Scientist: This site on a Streptomyces Mor transcription activator domain-containing protein mixes aromatic rings with positively charged arginines. How does a binder cover the rings while accommodating the charges? We start with a 91-residue helical minibinder.

Target: MTACEREQREVEIIALYKGGLPVKRLLERFEISTTTLYPLLRRHQVPLRVVTRPESASRRAAAEYERLRSDGMFHYEIAEKFGITPNALYRAVRQRRATESR

Starting binder: SSGLSREELIELMYITLGEFIYMLAAKSPSLSEEERRELLQLALKAESKEDIKRVMEFAKKHLPPDEYENVRREVIEKAKELEAKVRRESA

Backbone model:
Amino acid sequence: MTACEREQREVEIIALYKGGLPVKRLLERFEISTTTLYPLLRRHQVPLRVVTRPESASRRAAAEYERLRSDGMFHYEIAEKFGITPNALYRAVRQRRATESR
Amino acid sequence: SSGLSREELIELMYITLGEFIYMLAAKSPSLSEEERRELLQLALKAESKEDIKRVMEFAKKHLPPDEYENVRREVIEKAKELEAKVRRESA
């Protein structure tokens, strides 16, 4: 692989990373490891993305839980609304209540 | 895989069971709108075995005996399923 080809590949990896392609897919597609990927991102001063999908959904669900229950929604319906399991919802609600403890 | 303790899994089981009772009993044309709403409030508050008893007592009082018996049978089967799930997840 030439230096030009290497530089073009790196540009593509960075563009896809910035575009949101999951890290696991980047590693598979370009046949690299995290030990290649993260130094590459660092060298090009690419900020790491916020990884929020499951935790973000759980935090949002827990933040709205009491309101949605008062509106008549069931635990499993709230879990489905946010794309998480009922167990994950229960844990997130408990964690939020503990953080807001009196 | 959830990281919940056995006690927490049991509490979630009762929450789930209360909701299940509502889904079965609220379909009945024998319940008034007010009774259906009261059933909903009891179901949404259910977190324990005693709470489930209160939900079932309400259903028994307000449903025809044949409808109540069907609800009771289904609830027993669902409780067995949920208890087995708690054992698997806490083992």

Colleague: The complexes are modelled, and every binding outcome is a prediction drawn from them, with nothing measured.

Scientist: Each candidate modifies the parent sequence, the best binder so far. In the binder's first helix, E19 forms a salt bridge with target R69, packs against F74 and H75, and hydrogen-bonds to the H75 backbone. Does E19→M damage the interface?

Colleague: Yes, binding likely suffers badly, and no reliable pose emerges. Methionine can pack, but presumably cannot replace the carboxylate's polar bonds.

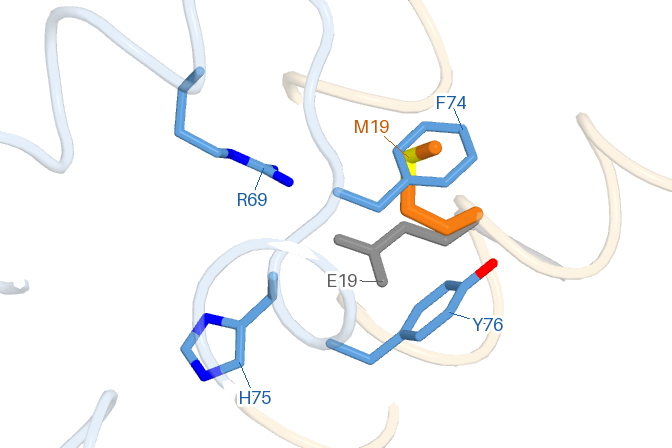
E19→M near target R69, F74 and H75, overlaid on the parent's pose, with the old side chain gray, the new orange and target residues blue. Here and below, any dashes link polar atoms that lie close in one sampled model; the text goes by what most predictions agree on, which may be fewer bonds.

Scientist: Binder S2 hydrogen-bonds to target N87, E8 pairs with R94, and E8 and E11 both contact Y90. In the second helix, L44 lies against target G72 and F74, its backbone bonded to R69. If we make S2→W/E8→Q/E11→V/L44→G, do we lose affinity?

Colleague: Yes, predicted affinity falls sharply, with no dependable pose. Lost polar bonds or a helix loosened by glycine could contribute, but no replacement can be singled out.

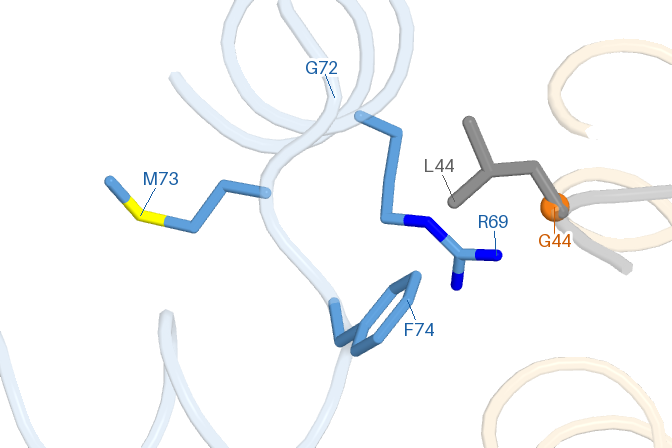
L44→G beside target R69, G72 and F74.

Scientist: Back to the binder's partner for target R69. What happens to affinity with E19→K?

Colleague: Computed affinity falls steeply, and the binder's placement is uncertain. Lysine probably brings repulsion where glutamate attracted the arginine.

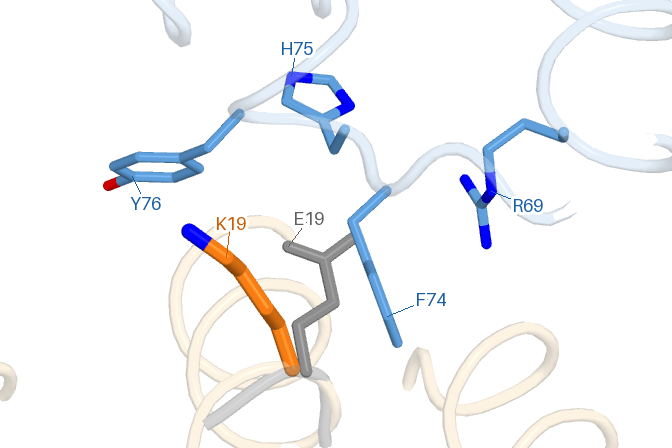
E19→K near target R69, F74 and H75.

Scientist: That glutamate also touches the target's F74 and H75 rings. What is your best estimate for E19→Y?

Colleague: It greatly weakens binding, by this estimate, again without a trustworthy pose. All three replacements remove the carboxylate, suggesting that its charge and hydrogen bonding matter.

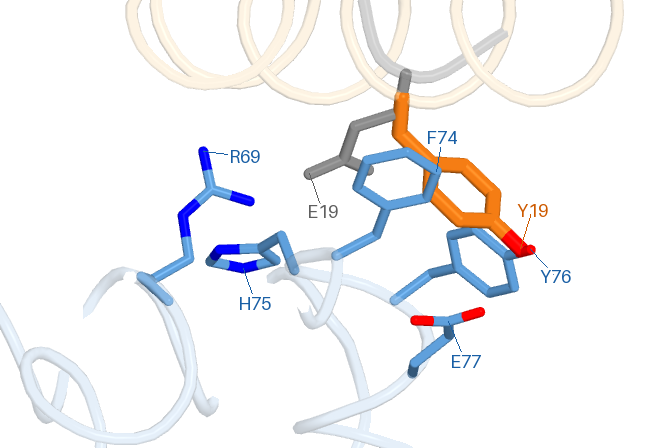
E19→Y near target R69, F74 and H75, overlaid on the parent's pose.

Scientist: Binder L12, in the first helix, nestles against target H75, N87 and Y90. Does L12→V weaken or strengthen the grip?

Colleague: It weakens the predicted grip. Valine touches only Y90, and seems too short to span these residues.

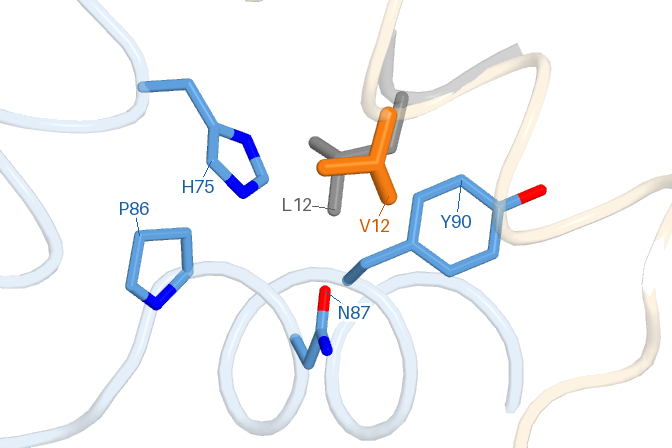
L12→V among target H75, N87 and Y90.

Scientist: Binder E8 contacts target Y90 and R94, I15 touches H75 and Y90, and L40 and L44 flank F74. Does E8→L/I15→Y/L40→D/L44→D harm the interface?

Colleague: Yes, binding likely suffers severely, and the pose is unresolved. Putting aspartates against a nonpolar ring may be costly, though the other replacements could share the blame.

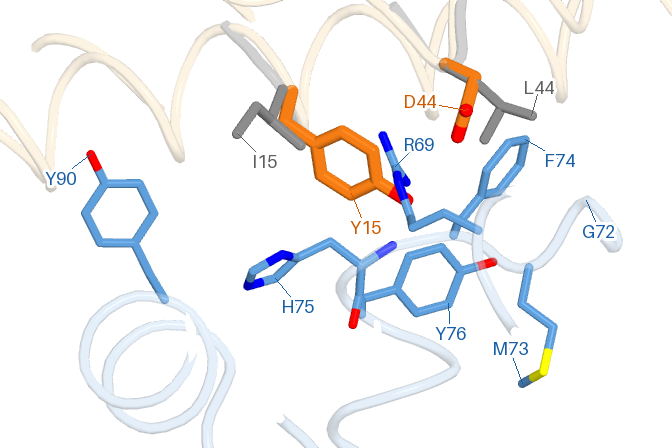
I15→Y and L44→D near target F74, H75 and Y90, overlaid on the parent's pose.

Scientist: Farther along the first helix, binder M23 rests on target Y76. Do we lose affinity with M23→Y?

Colleague: No, predicted affinity is kept, and the parent sequence stays. The tyrosine finds no lasting contact, while binder E19 reaches target Y76 and binder A43 reaches F74. The methionine's contact appears dispensable here.

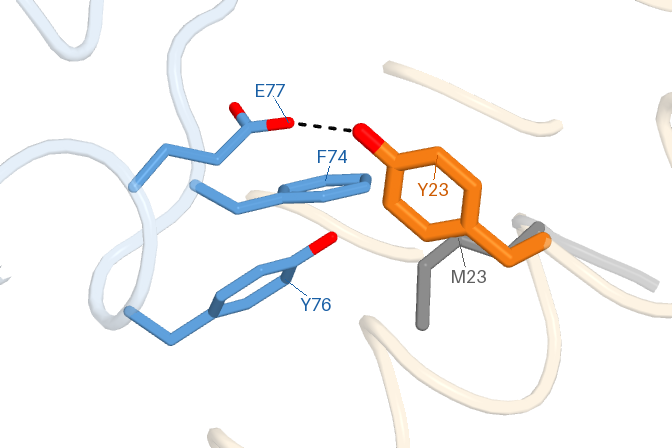
M23→Y near target F74 and Y76.

Scientist: Binder E8, E11 and L12 surround target Y90, while L40 touches F74. What happens with E8→L/E11→K/L12→E/L40→I?

Colleague: Modelled affinity falls a long way, leaving no credible pose. Lysine near the target's arginines and glutamate in a packed position are plausible causes, neither isolated.

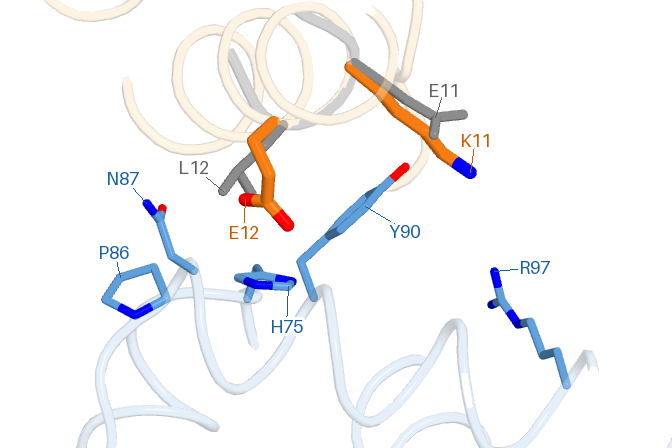
L12→E and E11→K near target H75, Y90 and R97, overlaid on the parent's pose.

Scientist: Binder S2 bonds to target N87, E11 and L12 contact Y90, and E19 pairs with R69. How would you estimate S2→A/E11→L/L12→Y/E19→I?

Colleague: Far weaker binding, by this estimate, with no assured placement. That fits the earlier removals of E19, although the accompanying replacements may also hurt.

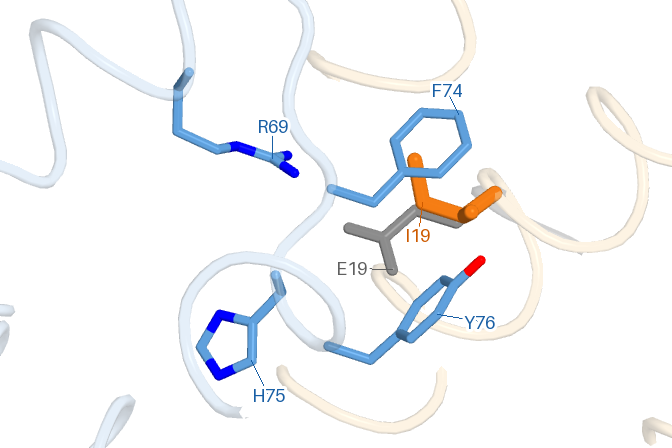
E19→I near target R69, F74 and H75, overlaid on the parent's pose.

Scientist: Binder Y22, in the first helix, leans on target F74. Does Y22→E loosen or tighten the grip?

Colleague: It is predicted to loosen it. Glutamate still touches F74, but a charge probably sits poorly against that ring.

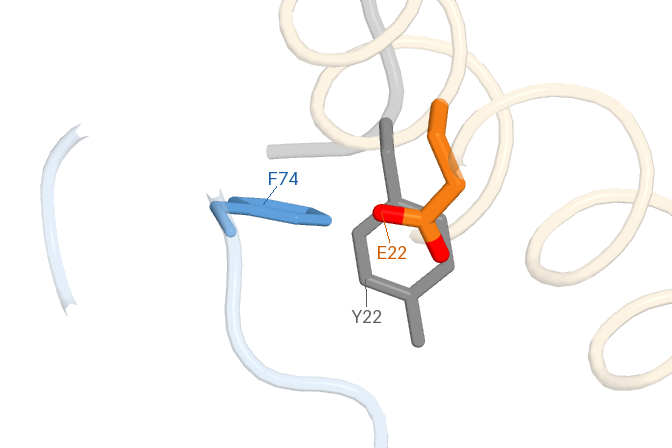
Y22→E beside target F74.

Scientist: At that same contact with target F74, does Y22→S damage the interface?

Colleague: No, it likely benefits binding, and this becomes the parent sequence. Serine only grazes F74. Binder E19 gains packing against target R69, while S2 and L12 lose packing on N87, and I15 on H75. These shifts don't clearly explain the gain.

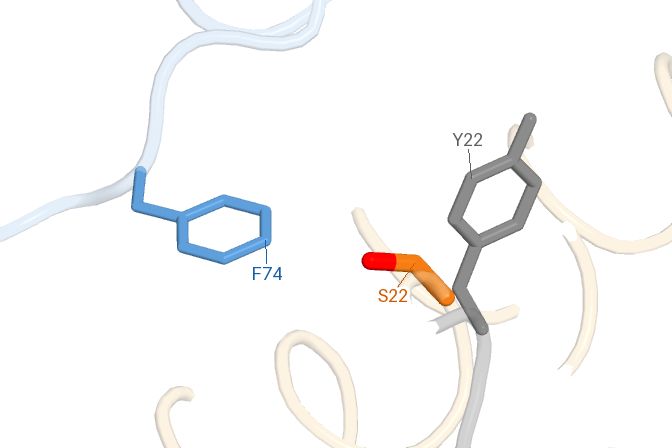
Y22→S beside target F74, with the previous binder overlaid on the new pose.

Scientist: Binder E11 now pairs with target R94, besides packing against and hydrogen-bonding to Y90. Does E11→D cost affinity?

Colleague: No, computed affinity is about the same, so we keep E11. Aspartate preserves these interactions, suggesting that either acid can reach.

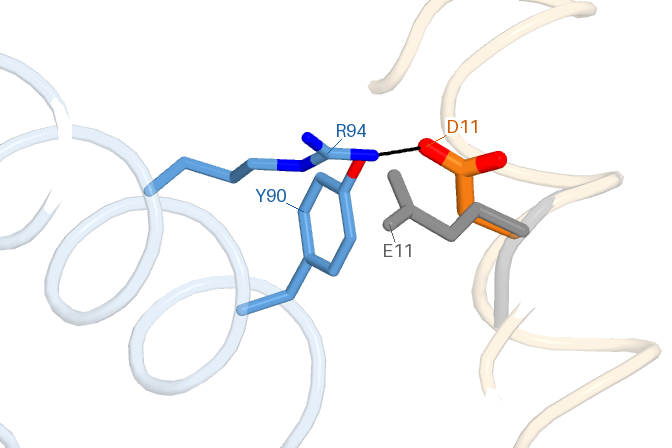
E11→D near target Y90 and R94, with the parent overlaid on the new pose.

Scientist: Binder L44 covers target G72 and F74, with a backbone hydrogen bond to R69. What happens with L44→M?

Colleague: Predicted affinity rises, and M44 joins the parent sequence. It keeps those contacts and adds packing against R69, perhaps because its longer, flexible chain fits alongside the arginine.

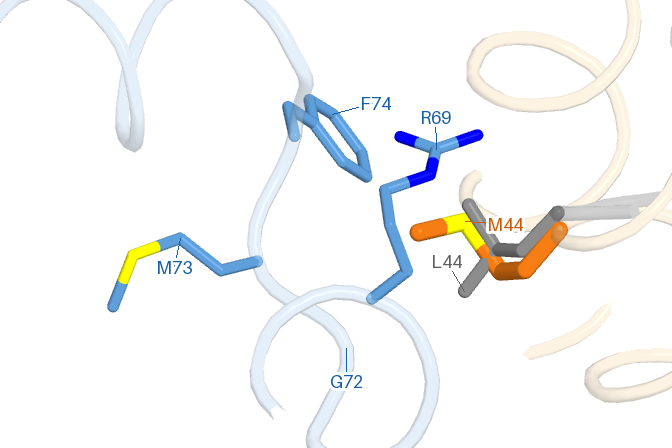
L44→M beside target R69, G72 and F74.

Scientist: In the binder's opening loop, the G3 backbone bonds to target R91. Binder E8 touches Y90 and pairs with R91 and R94, S22 skims F74, and Q41 has no regular partner. Your estimate for G3→F/E8→M/S22→Y/Q41→Y?

Colleague: It strengthens binding, by this estimate, and all four enter the parent sequence. M8 packs against target Y90 and R94, Y22 regains F74, F3 only brushes R91, and Y41 has no steady partner. Packing may compensate for the lost salt bridges, but credit cannot be divided, particularly since serine previously beat tyrosine at 22.

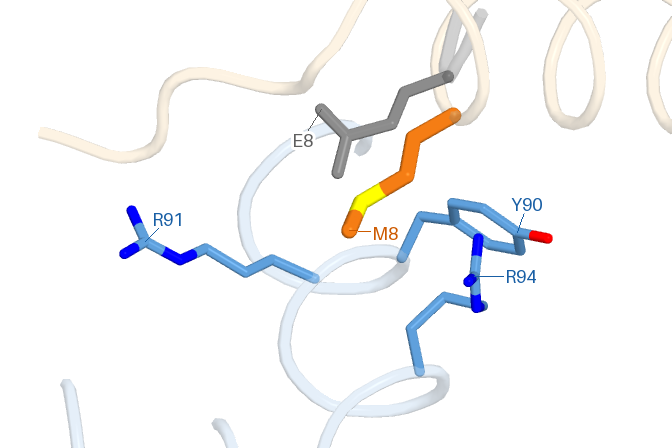
E8→M near target Y90, R91 and R94.

Scientist: Binder E47, in the loop after the second helix, forms a salt bridge with target R97. What does E47→R do to the grip?

Colleague: It greatly weakens the modelled grip. The new arginine lies close to target R69 and R97, so repulsion probably replaces attraction.

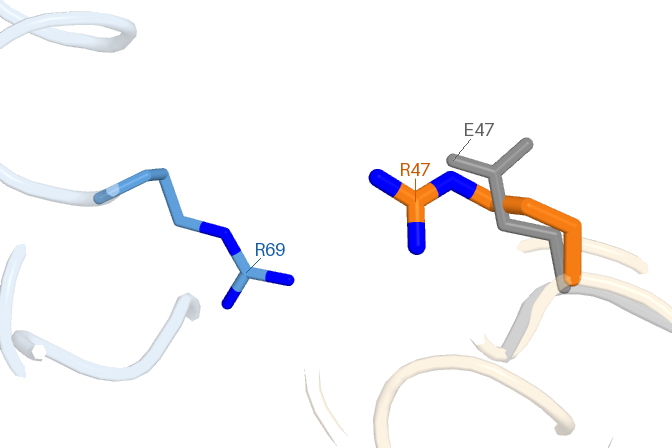
E47→R near target R69, with the parent overlaid on the new pose.

Scientist: Binder L4, in the opening loop, packs against target N87, Y90 and R91. Binder M23 now touches F74, M44 touches R69 and F74, and Y41 has no regular partner. Does L4→M/M23→A/Y41→Q/M44→L damage the interface?

Colleague: Yes, binding likely suffers. M4 and L44 keep their positions' partners, Q41 finds none, and A23 loses target F74. Thinner coverage of that ring may contribute, and the result fits the earlier preference for M44 without isolating it.

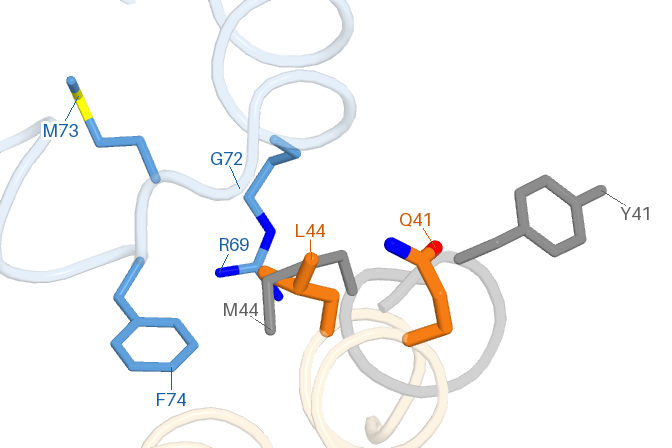
M44→L and Y41→Q, shown with target R69, G72 and F74.

Scientist: Binder F3 brushes target R91, L4 covers N87, Y90 and R91, E7 grazes R94, and M8 contacts Y90 and R94. Do we lose affinity with F3→L/L4→F/E7→R/M8→I?

Colleague: Yes, predicted affinity falls. I8 retains the packing, but L3 has no steady contact, F4 merely skims target R94, and R7 approaches that arginine. Lost packing and repulsion could both contribute.

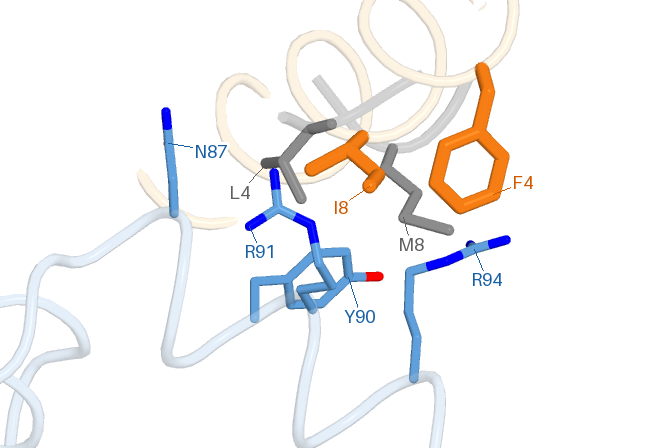
M8→I and L4→F near target N87, Y90, R91 and R94.

Scientist: Binder L12 currently sits against target H75 and Y90. What happens with L12→Q?

Colleague: Expected affinity falls. Glutamine keeps Y90 and gains a hydrogen bond to target N87, but loses H75, as valine did. Nonpolar contact with both rings seems worth more than that bond.

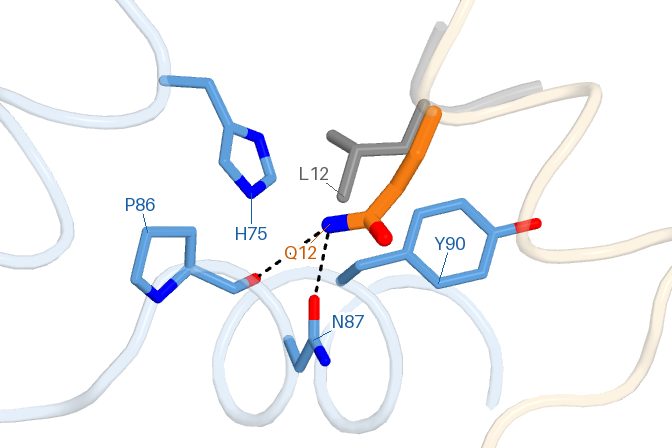
L12→Q among target H75, N87 and Y90.

Scientist: Binder L4 packs against target N87, Y90 and R91, M23 and M44 touch F74, and E47 pairs with R97. How do you estimate L4→F/M23→E/M44→L/E47→F?

Colleague: It weakens binding greatly, by this estimate. E23 gains a hydrogen bond to target Y76 and L44 still packs, but F4 leaves Y90 and F47 has no lasting partner. Losing the R97 salt bridge is one plausible cause among several.

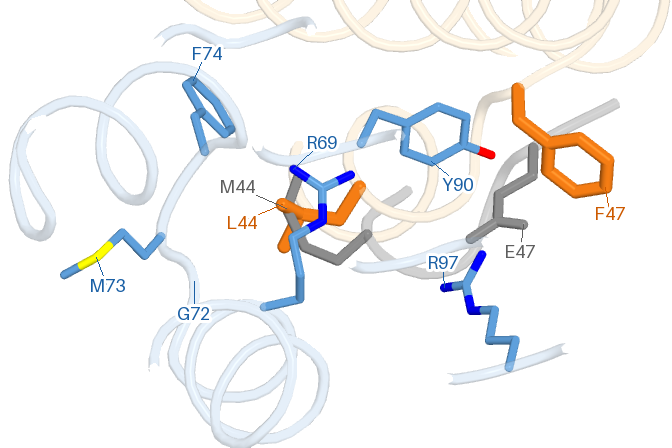
M44→L and E47→F near target R69, F74 and R97.

Scientist: Which design comes out best overall?

Colleague: The parent sequence carrying G3→F/E8→M/Q41→Y/L44→M, with Y22 restored. Its predicted binding is far better than the starting binder's, and its interface is modelled with confidence.

Final binder: SSFLSREMLIELMYITLGEFIYMLAAKSPSLSEEERRELLYLAMKAESKEDIKRVMEFAKKHLPPDEYENVRREVIEKAKELEAKVRRESA

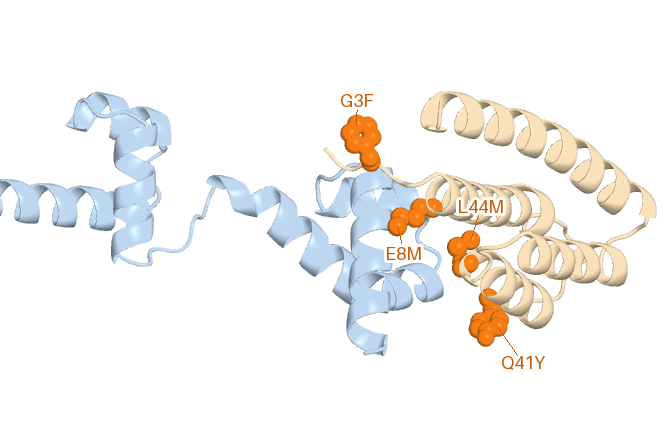
The final complex, with the target pale blue, the binder pale orange and side chains that differ from the start as orange spheres.

Scientist: So what does this target want from a binder?

Colleague: The predictions favor acids facing its arginines: binder E19 for target R69 and the H75 backbone, E47 for R97, and either acid at 11 for Y90 and R94. Around the rings, they favor leucine at 12 between target H75 and Y90, and methionine at 44 against R69 and F74. Binder L4, M8 and I15 also cover Y90, though none is tested alone. Position 23 tolerates tyrosine, while 22 can take serine or tyrosine, depending on context. The predictions argue against removing the carboxylate at 19, placing positive charges near the target's arginines, putting glutamate at 22, and making residue 12 shorter or polar.